# Side-chain preferences of a minibinder against L-fucose mutarotase

The binder covers a surface of Escherichia coli L-fucose mutarotase formed by the extended N-terminal segment, a leucine-rich patch on neighbouring helices, and a rim of loops that includes the C-terminal tail. All structures and effects on binding described here are computed, not measured.

Target sequence: MLKTISPLISPELLKVLAEMGHGDEIIFSDAHFPAHSMGPQVIRADGLLVSDLLQAIIPLFELDSYAPPLVMMAAVEGDTLDPEVERRYRNALSLQAPCPDIIRINRFAFYERAQKAFAIVITGERAKYGNILLKKGVTP

Starting binder sequence: NSEREMLDEIFSFLMRLLARANQRIEEVEESGLSEEEKERQLAALRERAAILERSLDEVEEKMNQ

In silico complex, binder last:
């Protein structure tokens, strides 16, 4: 096991991170997200939290600078967002400076986006509205 | 064999990431950003580069075993 690459990154996830090209997208989803019905390959990380995975992968992941690279679901009407969730995710990505704003899109748009992702990582995250999409930037 | 192939792929991946981080450092240093913003961005980029360098050292060590 490589000590400086986080042990939270499975060999399967590491392969995906290495294979993604500019503009490809990856989703880190909560435990209830219908990942297996979206179409893209699914990587299971059942016992892990999204924020821990984001912190683990950010040294190995360039966020896009041409389009908003951080996307989450907007709350449905009559519901509210827990600001602690967004704060934890942004803190986990702090190695990206400046850290881009998170863009919120409606649930159906998020599902449509998910169907086109390179991969979906289903986690043990339980936070409401805790699914996040990352868009990969340019690599030399 | 497949383990060596995987280590080679990881090494190449990390090298590309390090090259990009170093390129970004150069771009920030030469940018028109305020000194405060430069310092903030450079601190993050240098930390990323250090992590990548340590990871490359570890991968290279594994490749030699």
């Amino acid at each position: 096991m490589l000590k400086t690459i986080s042990p939270l990154i499975s060999p399967e996830l590491l392969k995906v991170l290495a294979e993604m090209g500019h503009g490809d997208e990856i989703i880190f989803s909560d435990a209830h997200f219908p990942a297996h019905s979206m179409g893209p390959q699914v990587i299971r990380a059942d016992g892990l939290l999204v924020s821990d995975l984001l912190q683990a992968i950010i040294p190995l992941f360039e966020l896009d600078s041409y389009a908003p690279p951080l996307v989450m679901m907007a709350a449905v009407e009559g519901d509210t967002l827990d600001p602690e969730v967004e704060r934890r995710y942004r803190n986990a990505l702090s190695l990206q400076a400046p850290c881009p704003d998170i863009i919120r899109i409606n649930r159906f748009a998020f599902y449509e986006r998910a169907q086109k992702a390179f991969a979906i990582v289903i986690t043990g995250e339980r936070a409401k509205y805790g699914n996040i999409l990352l868009k990969k930037g340019v690599t030399p | 064999n497949s383990e060596r192939e995987m280590l080679d792929e990881i090494f190449s991946f990390l090298m590309r990431l390090l090259a990009r981080a170093n390129q970004r450092i150069e771009e920030v240093e030469e940018s028109g950003l305020s000194e405060e913003e430069k310092e903030r961005q450079l601190a993050a980029l240098r930390e990323r580069a250090a992590i990548l360098e340590r990871s490359l050292d570890e991968v290279e060590e594994k490749m030699n075993q």

The binder has 65 residues and contacts the target with two helices. On helix 1, I10, F13 and L17 cover the patch formed by target L14, L17, A18 and L60, while binder R20 forms a salt bridge with target E62. On helix 2, R48 hydrogen bonds to the backbone of target I58 and F61, and binder E58 to that of target K3 and T4. Each variant is compared with the parent sequence from which it is made, the best design so far. Residues belong to the binder unless marked as the target's.

## The central patch and its polar borders

I10M+A44R+R48E+E58M ranks far worse than the starting sequence, and the binder cannot be placed reliably. R48E reverses a charge that faces backbone carbonyls, and E58M removes the carboxylate that holds the target's N-terminal segment. Either loss could matter, but neither is tested separately here.

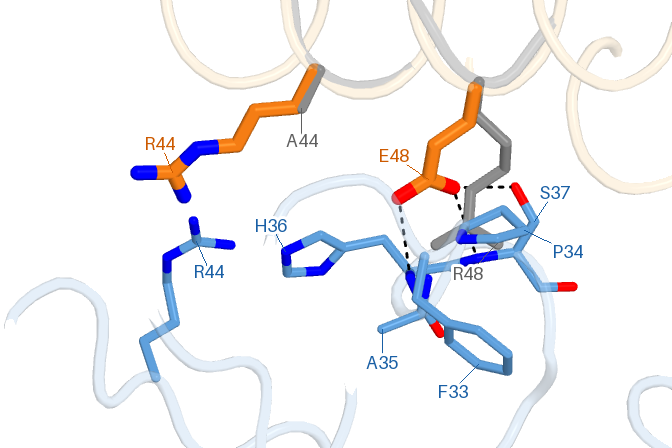
R48E and A44R near target F33, H36 and S37, with the parent overlaid on the variant's pose (old side chains gray, new ones orange, target residues blue). Dashes in these pictures mark polar contacts in a single prediction; the text goes by what most predictions agree on, which may be fewer bonds.

R20H+Q41W+A44W+R48M is predicted to destabilize the complex greatly. No dependable pose remains. The variant gives up both the salt bridge of R20 and the hydrogen bonds of R48, and its two tryptophans may crowd the loop from target L95 to P98.

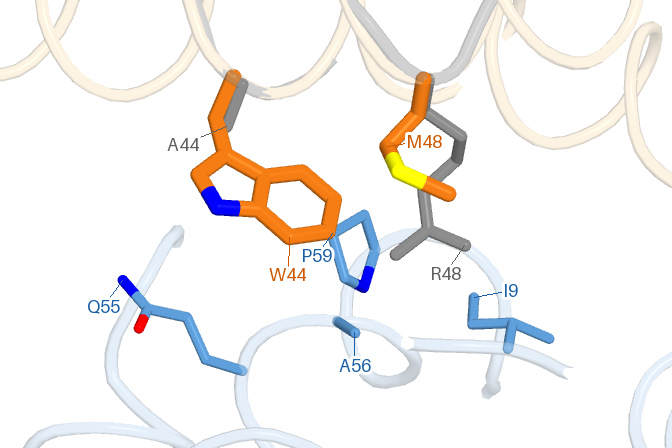
R48M and A44W near target I9, Q55, A56 and P59, with the parent overlaid.

With L17W alone, predicted binding is much weaker. The leucine rests on target L60, whereas the tryptophan variant has no well-defined placement. The indole ring is probably too large for this central site.

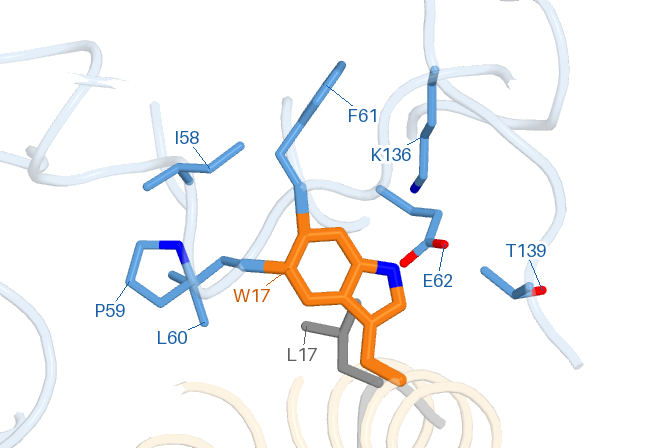
L17W among target P59, L60, F61, E62 and T139.

L17G+R40E+S55A+E58D ranks worse. G17 loses the contact with target L60, and glycine may also loosen the helix. A55 exchanges a hydrogen bond to target T4 for packing, the shorter D58 keeps its hydrogen bonds but leaves target L2, and position 40 still only grazes target A97. The cost cannot be assigned to one mutation.

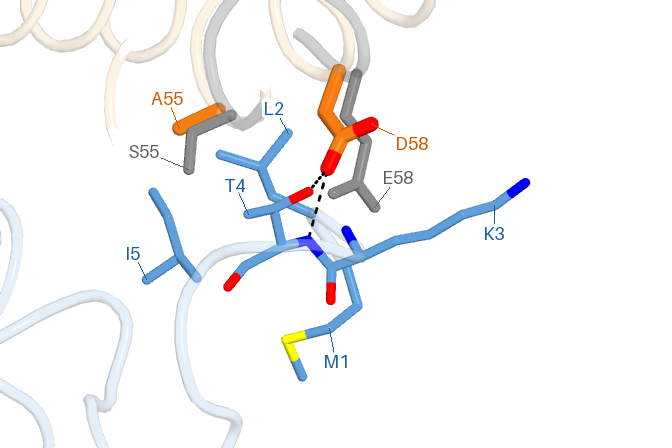
E58D and S55A beside target M1 to I5.

A19S+A44R+E58M is predicted to weaken binding. The binder adopts a different pose, in which R44 and M58 have no lasting partners and S19 brushes target E112 and Q115. Methionine cannot replace the hydrogen bonds of E58, which may account for the move.

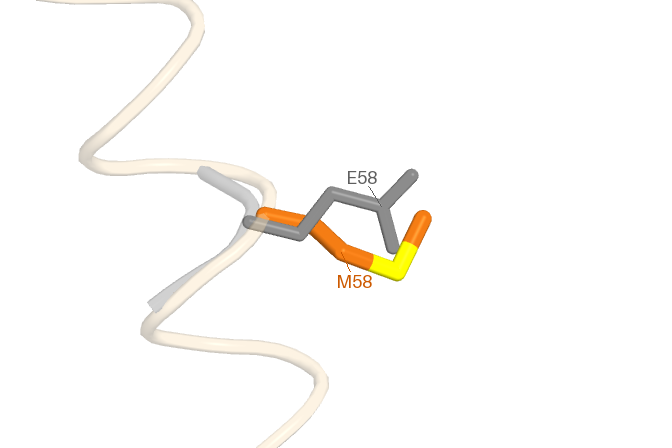
E58M, with the parent overlaid on the variant's pose.

For F13V+R48S+K62M, predicted binding is far weaker, and the pose is uncertain. In the parent sequence, F13 spans target L17, A18 and L60, R48 reaches the target backbone, and K62 lies against target L2. Valine and serine are probably too short to fill the first two roles.

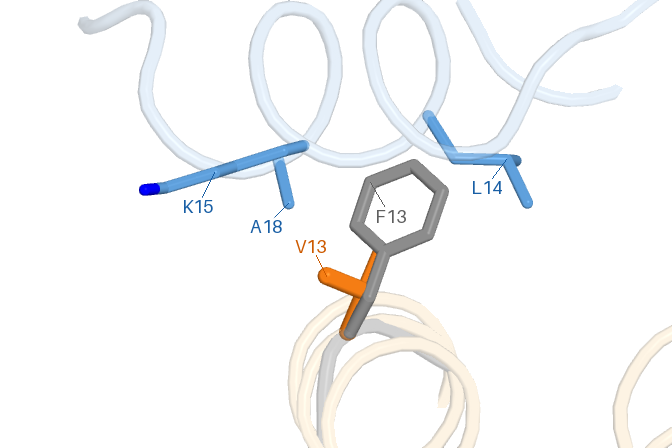
F13V near target L14, K15 and A18, with the parent overlaid.

R20H by itself ranks far worse, leaving no reliable pose. Arginine lies against target P140 and pairs with target E62. Histidine is shorter and mostly neutral, so the result suggests that this site needs reach, positive charge or both.

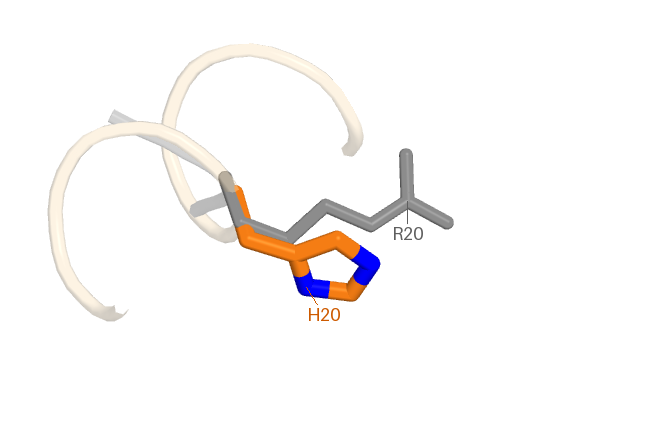
R20H, with the parent overlaid on the variant's pose.

## The rim and the target's N-terminal segment

A19S+A21V+Q41R+A50S ranks worse. R41 keeps the contact with target P98, and the other three new side chains make no persistent contact. Elsewhere, R54 leaves target T4, and R20 shifts from target P140 toward the like charge of target K136. These indirect changes may outweigh a new salt bridge between R24 and target E62.

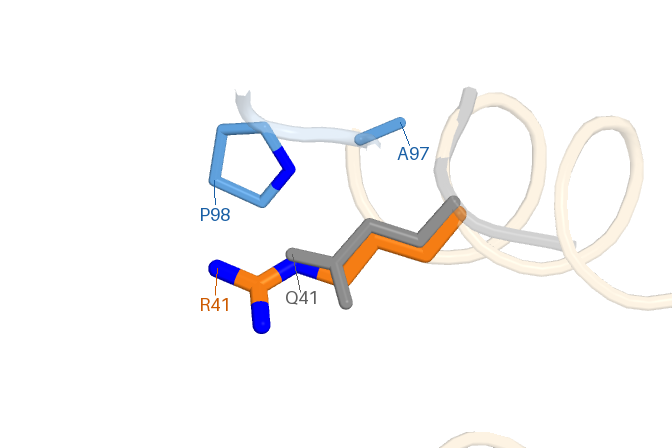
Q41R beside target A97 and P98.

M6Y+S55A+K62E is predicted to strengthen binding greatly and becomes the parent sequence. Y6 lies against target P11, where methionine has no steady partner. A55 fits against target T4 and I5 without serine's hydrogen bond. Binder E62 replaces lysine's packing on target L2 with a hydrogen bond to the backbone of target M1, and binder E9 gains a salt bridge with target K15. The gain plausibly comes from extending the interface near both ends of the binder chain, although the individual shares are unknown.

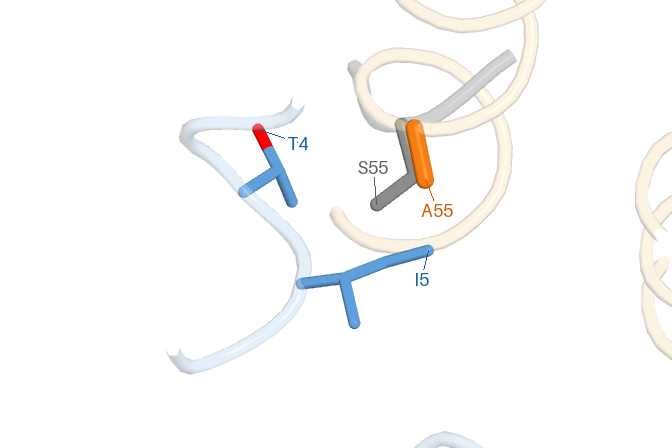
S55A beside target T4 and I5.

A21V leaves the ranking essentially unchanged and is not kept. Neither alanine nor valine engages the target here. Y6 and R16 gain hydrogen bonds to the target backbone while R48 loses others, and these changes may cancel.

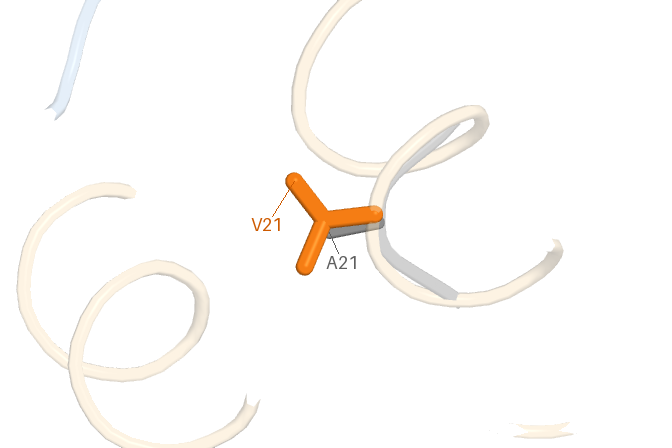
A21V on the binder.

A19V+Q41R+L56I ranks about level with the parent sequence, which stays in place. V19 and I56 have no steady contact with the target, and R41 retains target P98 but not A97. New contacts elsewhere, including a hydrogen bond from Q23 to target T139, bring no clear benefit.

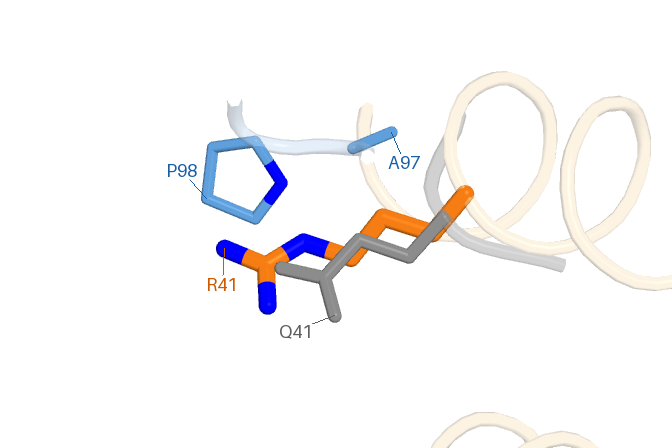
Q41R next to target A97 and P98.

E58V is predicted to destabilize the complex severely. Glutamate hydrogen bonds to the backbone of target K3 and T4 and to the T4 hydroxyl. Valine can do none of this, and the binder moves to another pose. This single mutation supports the inference that the carboxylate anchors helix 2.

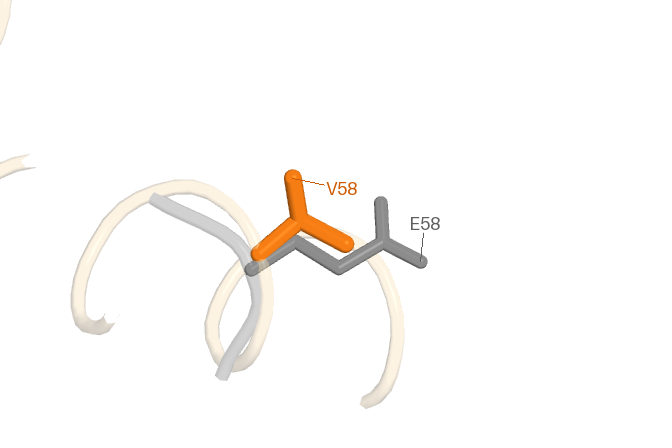
E58V, with the parent overlaid on the variant's pose.

A19V+A21V+Q41R+L56I ranks slightly better, and all four mutations are carried forward. V19 now meets target P140, R41 stays on target P98, and binder V21 and I56 remain outside the interface. The valine–proline contact may help, but the margin is small, and this variant merely combines two that each make little difference.

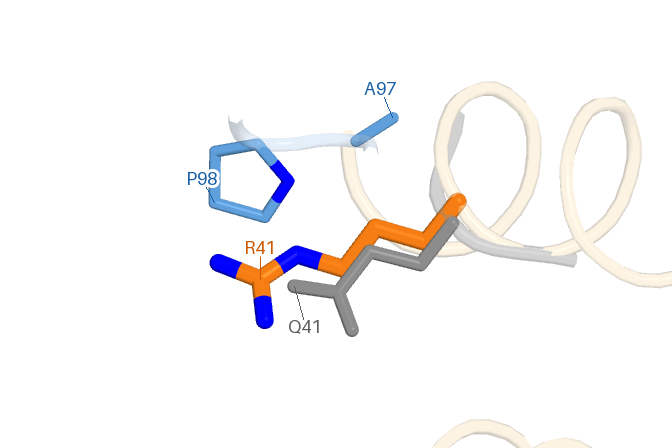
Q41R with target A97 and P98.

With R54E+A55M+E58M+E62M, predicted binding is much weaker and no pose can be trusted. All four original residues contact the stretch from target M1 to I5. Losing the carboxylates at 58 and 62 removes their backbone hydrogen bonds, and methionine may not fit the space occupied by A55.

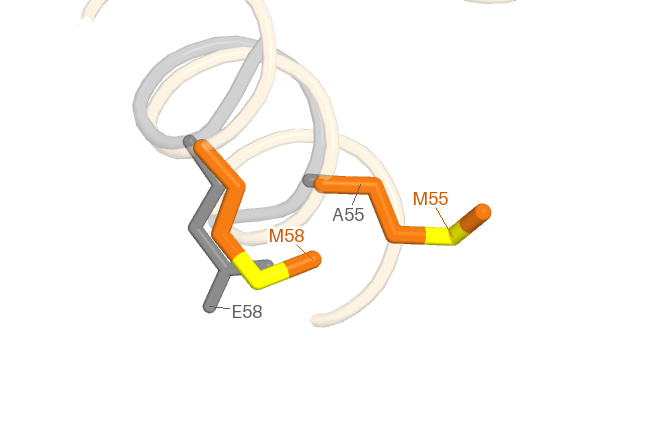
E58M and A55M, with the parent overlaid on the variant's pose.

Y6M+V19S+R41Q+E62K ranks far worse. Position 6 loses target P11, position 19 loses target P140, and K62 lacks the hydrogen bond to target M1, while Q41 regains target A97. The salt bridge from E9 to target K15 also disappears. Because A55 is still present, the result suggests that Y6, binder E62 or both contribute much of the earlier large gain.

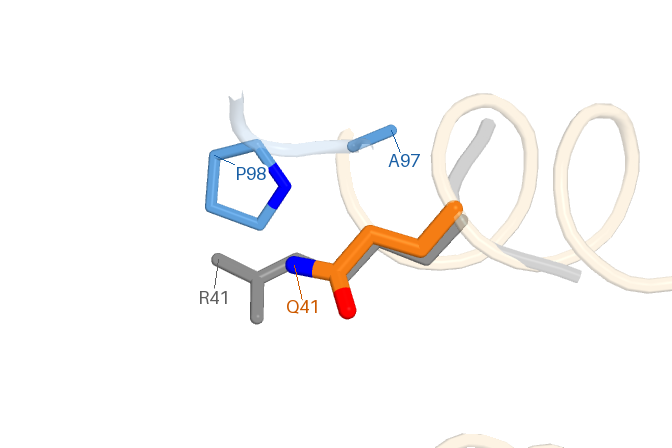
R41Q beside target A97 and P98.

## The surface around target P59 and L60

L17A is predicted to stabilize the complex and joins the parent sequence. Alanine only grazes target L60, but binder L52 now packs against that residue and R20 reaches target T139, although R48 loses its hydrogen bond to target F61. A small side chain may let the helices settle more favorably, consistent with the result for tryptophan. Glycine is smaller still, but it favors helices less and appears only alongside other mutations.

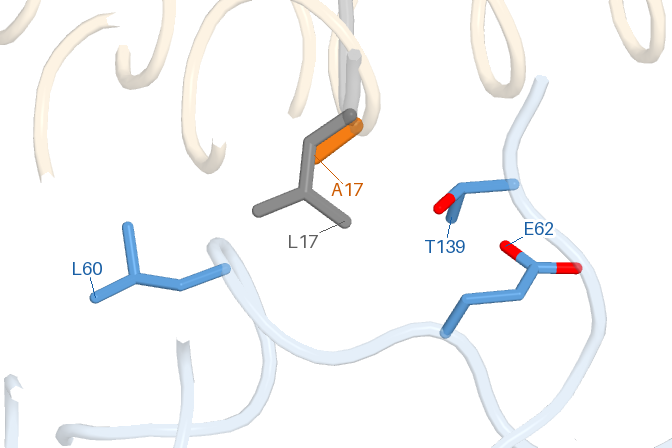
L17A near target L60, E62 and T139.

E9D+L14W+R41F+I51K is predicted to weaken binding sharply, and the binder has no reliable placement. E9D shortens the partner of target K15, and I51K puts a charge where isoleucine covers target P59. L14W adds bulk near target I5 and L60, while R41F alters the contact with target P98. Any of these could contribute.

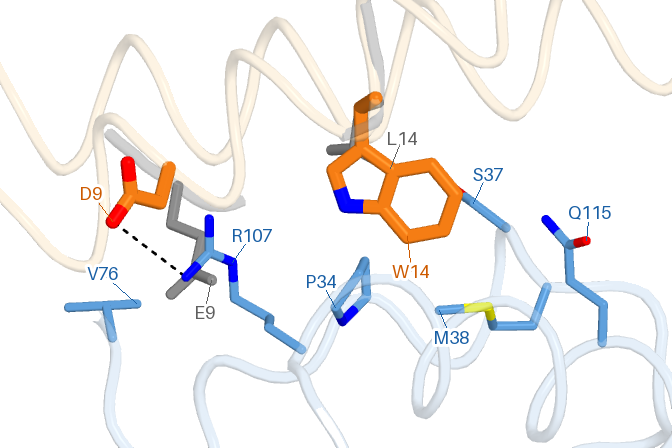
E9D and L14W near target P34, M38, V76 and R107, with the parent overlaid.

## The interface as a whole

The best design carries M6Y+L17A+A19V+A21V+Q41R+S55A+L56I+K62E. It ranks far better than the starting sequence, and its interface is predicted with confidence.

Final binder sequence: NSEREYLDEIFSFLMRALVRVNQRIEEVEESGLSEEEKERRLAALRERAAILERAIDEVEEEMNQ

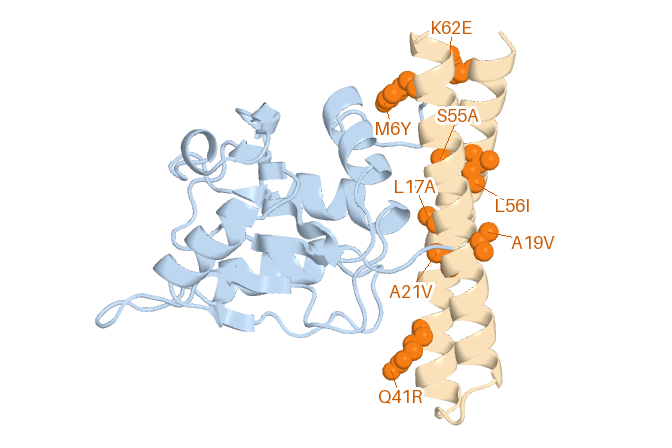
The final complex, with the target pale blue, the binder pale orange and side chains that differ from the start as orange spheres.

The predictions favor a hydrophobic center held between polar anchors. Single mutations give the clearest support to a carboxylate at binder position 58, facing the backbone of target K3 and T4, to arginine at 20, paired with target E62, and to alanine at 17, beside target L60. Binder I10, F13, I51 and L52 supply the nonpolar cover, and R48 lies against target L95 while pairing with target E62, although none of these is varied alone.

At the edges, the predictions favor tyrosine at 6, alanine at 55 and glutamate at 62 as a group, with E9 facing target K15. Evidence for the mutations at 19, 21, 41 and 56 is weak. They disfavor a bulky residue at 17, histidine at 20 and nonpolar residues at 58, and every combination that replaces R48 ranks far worse.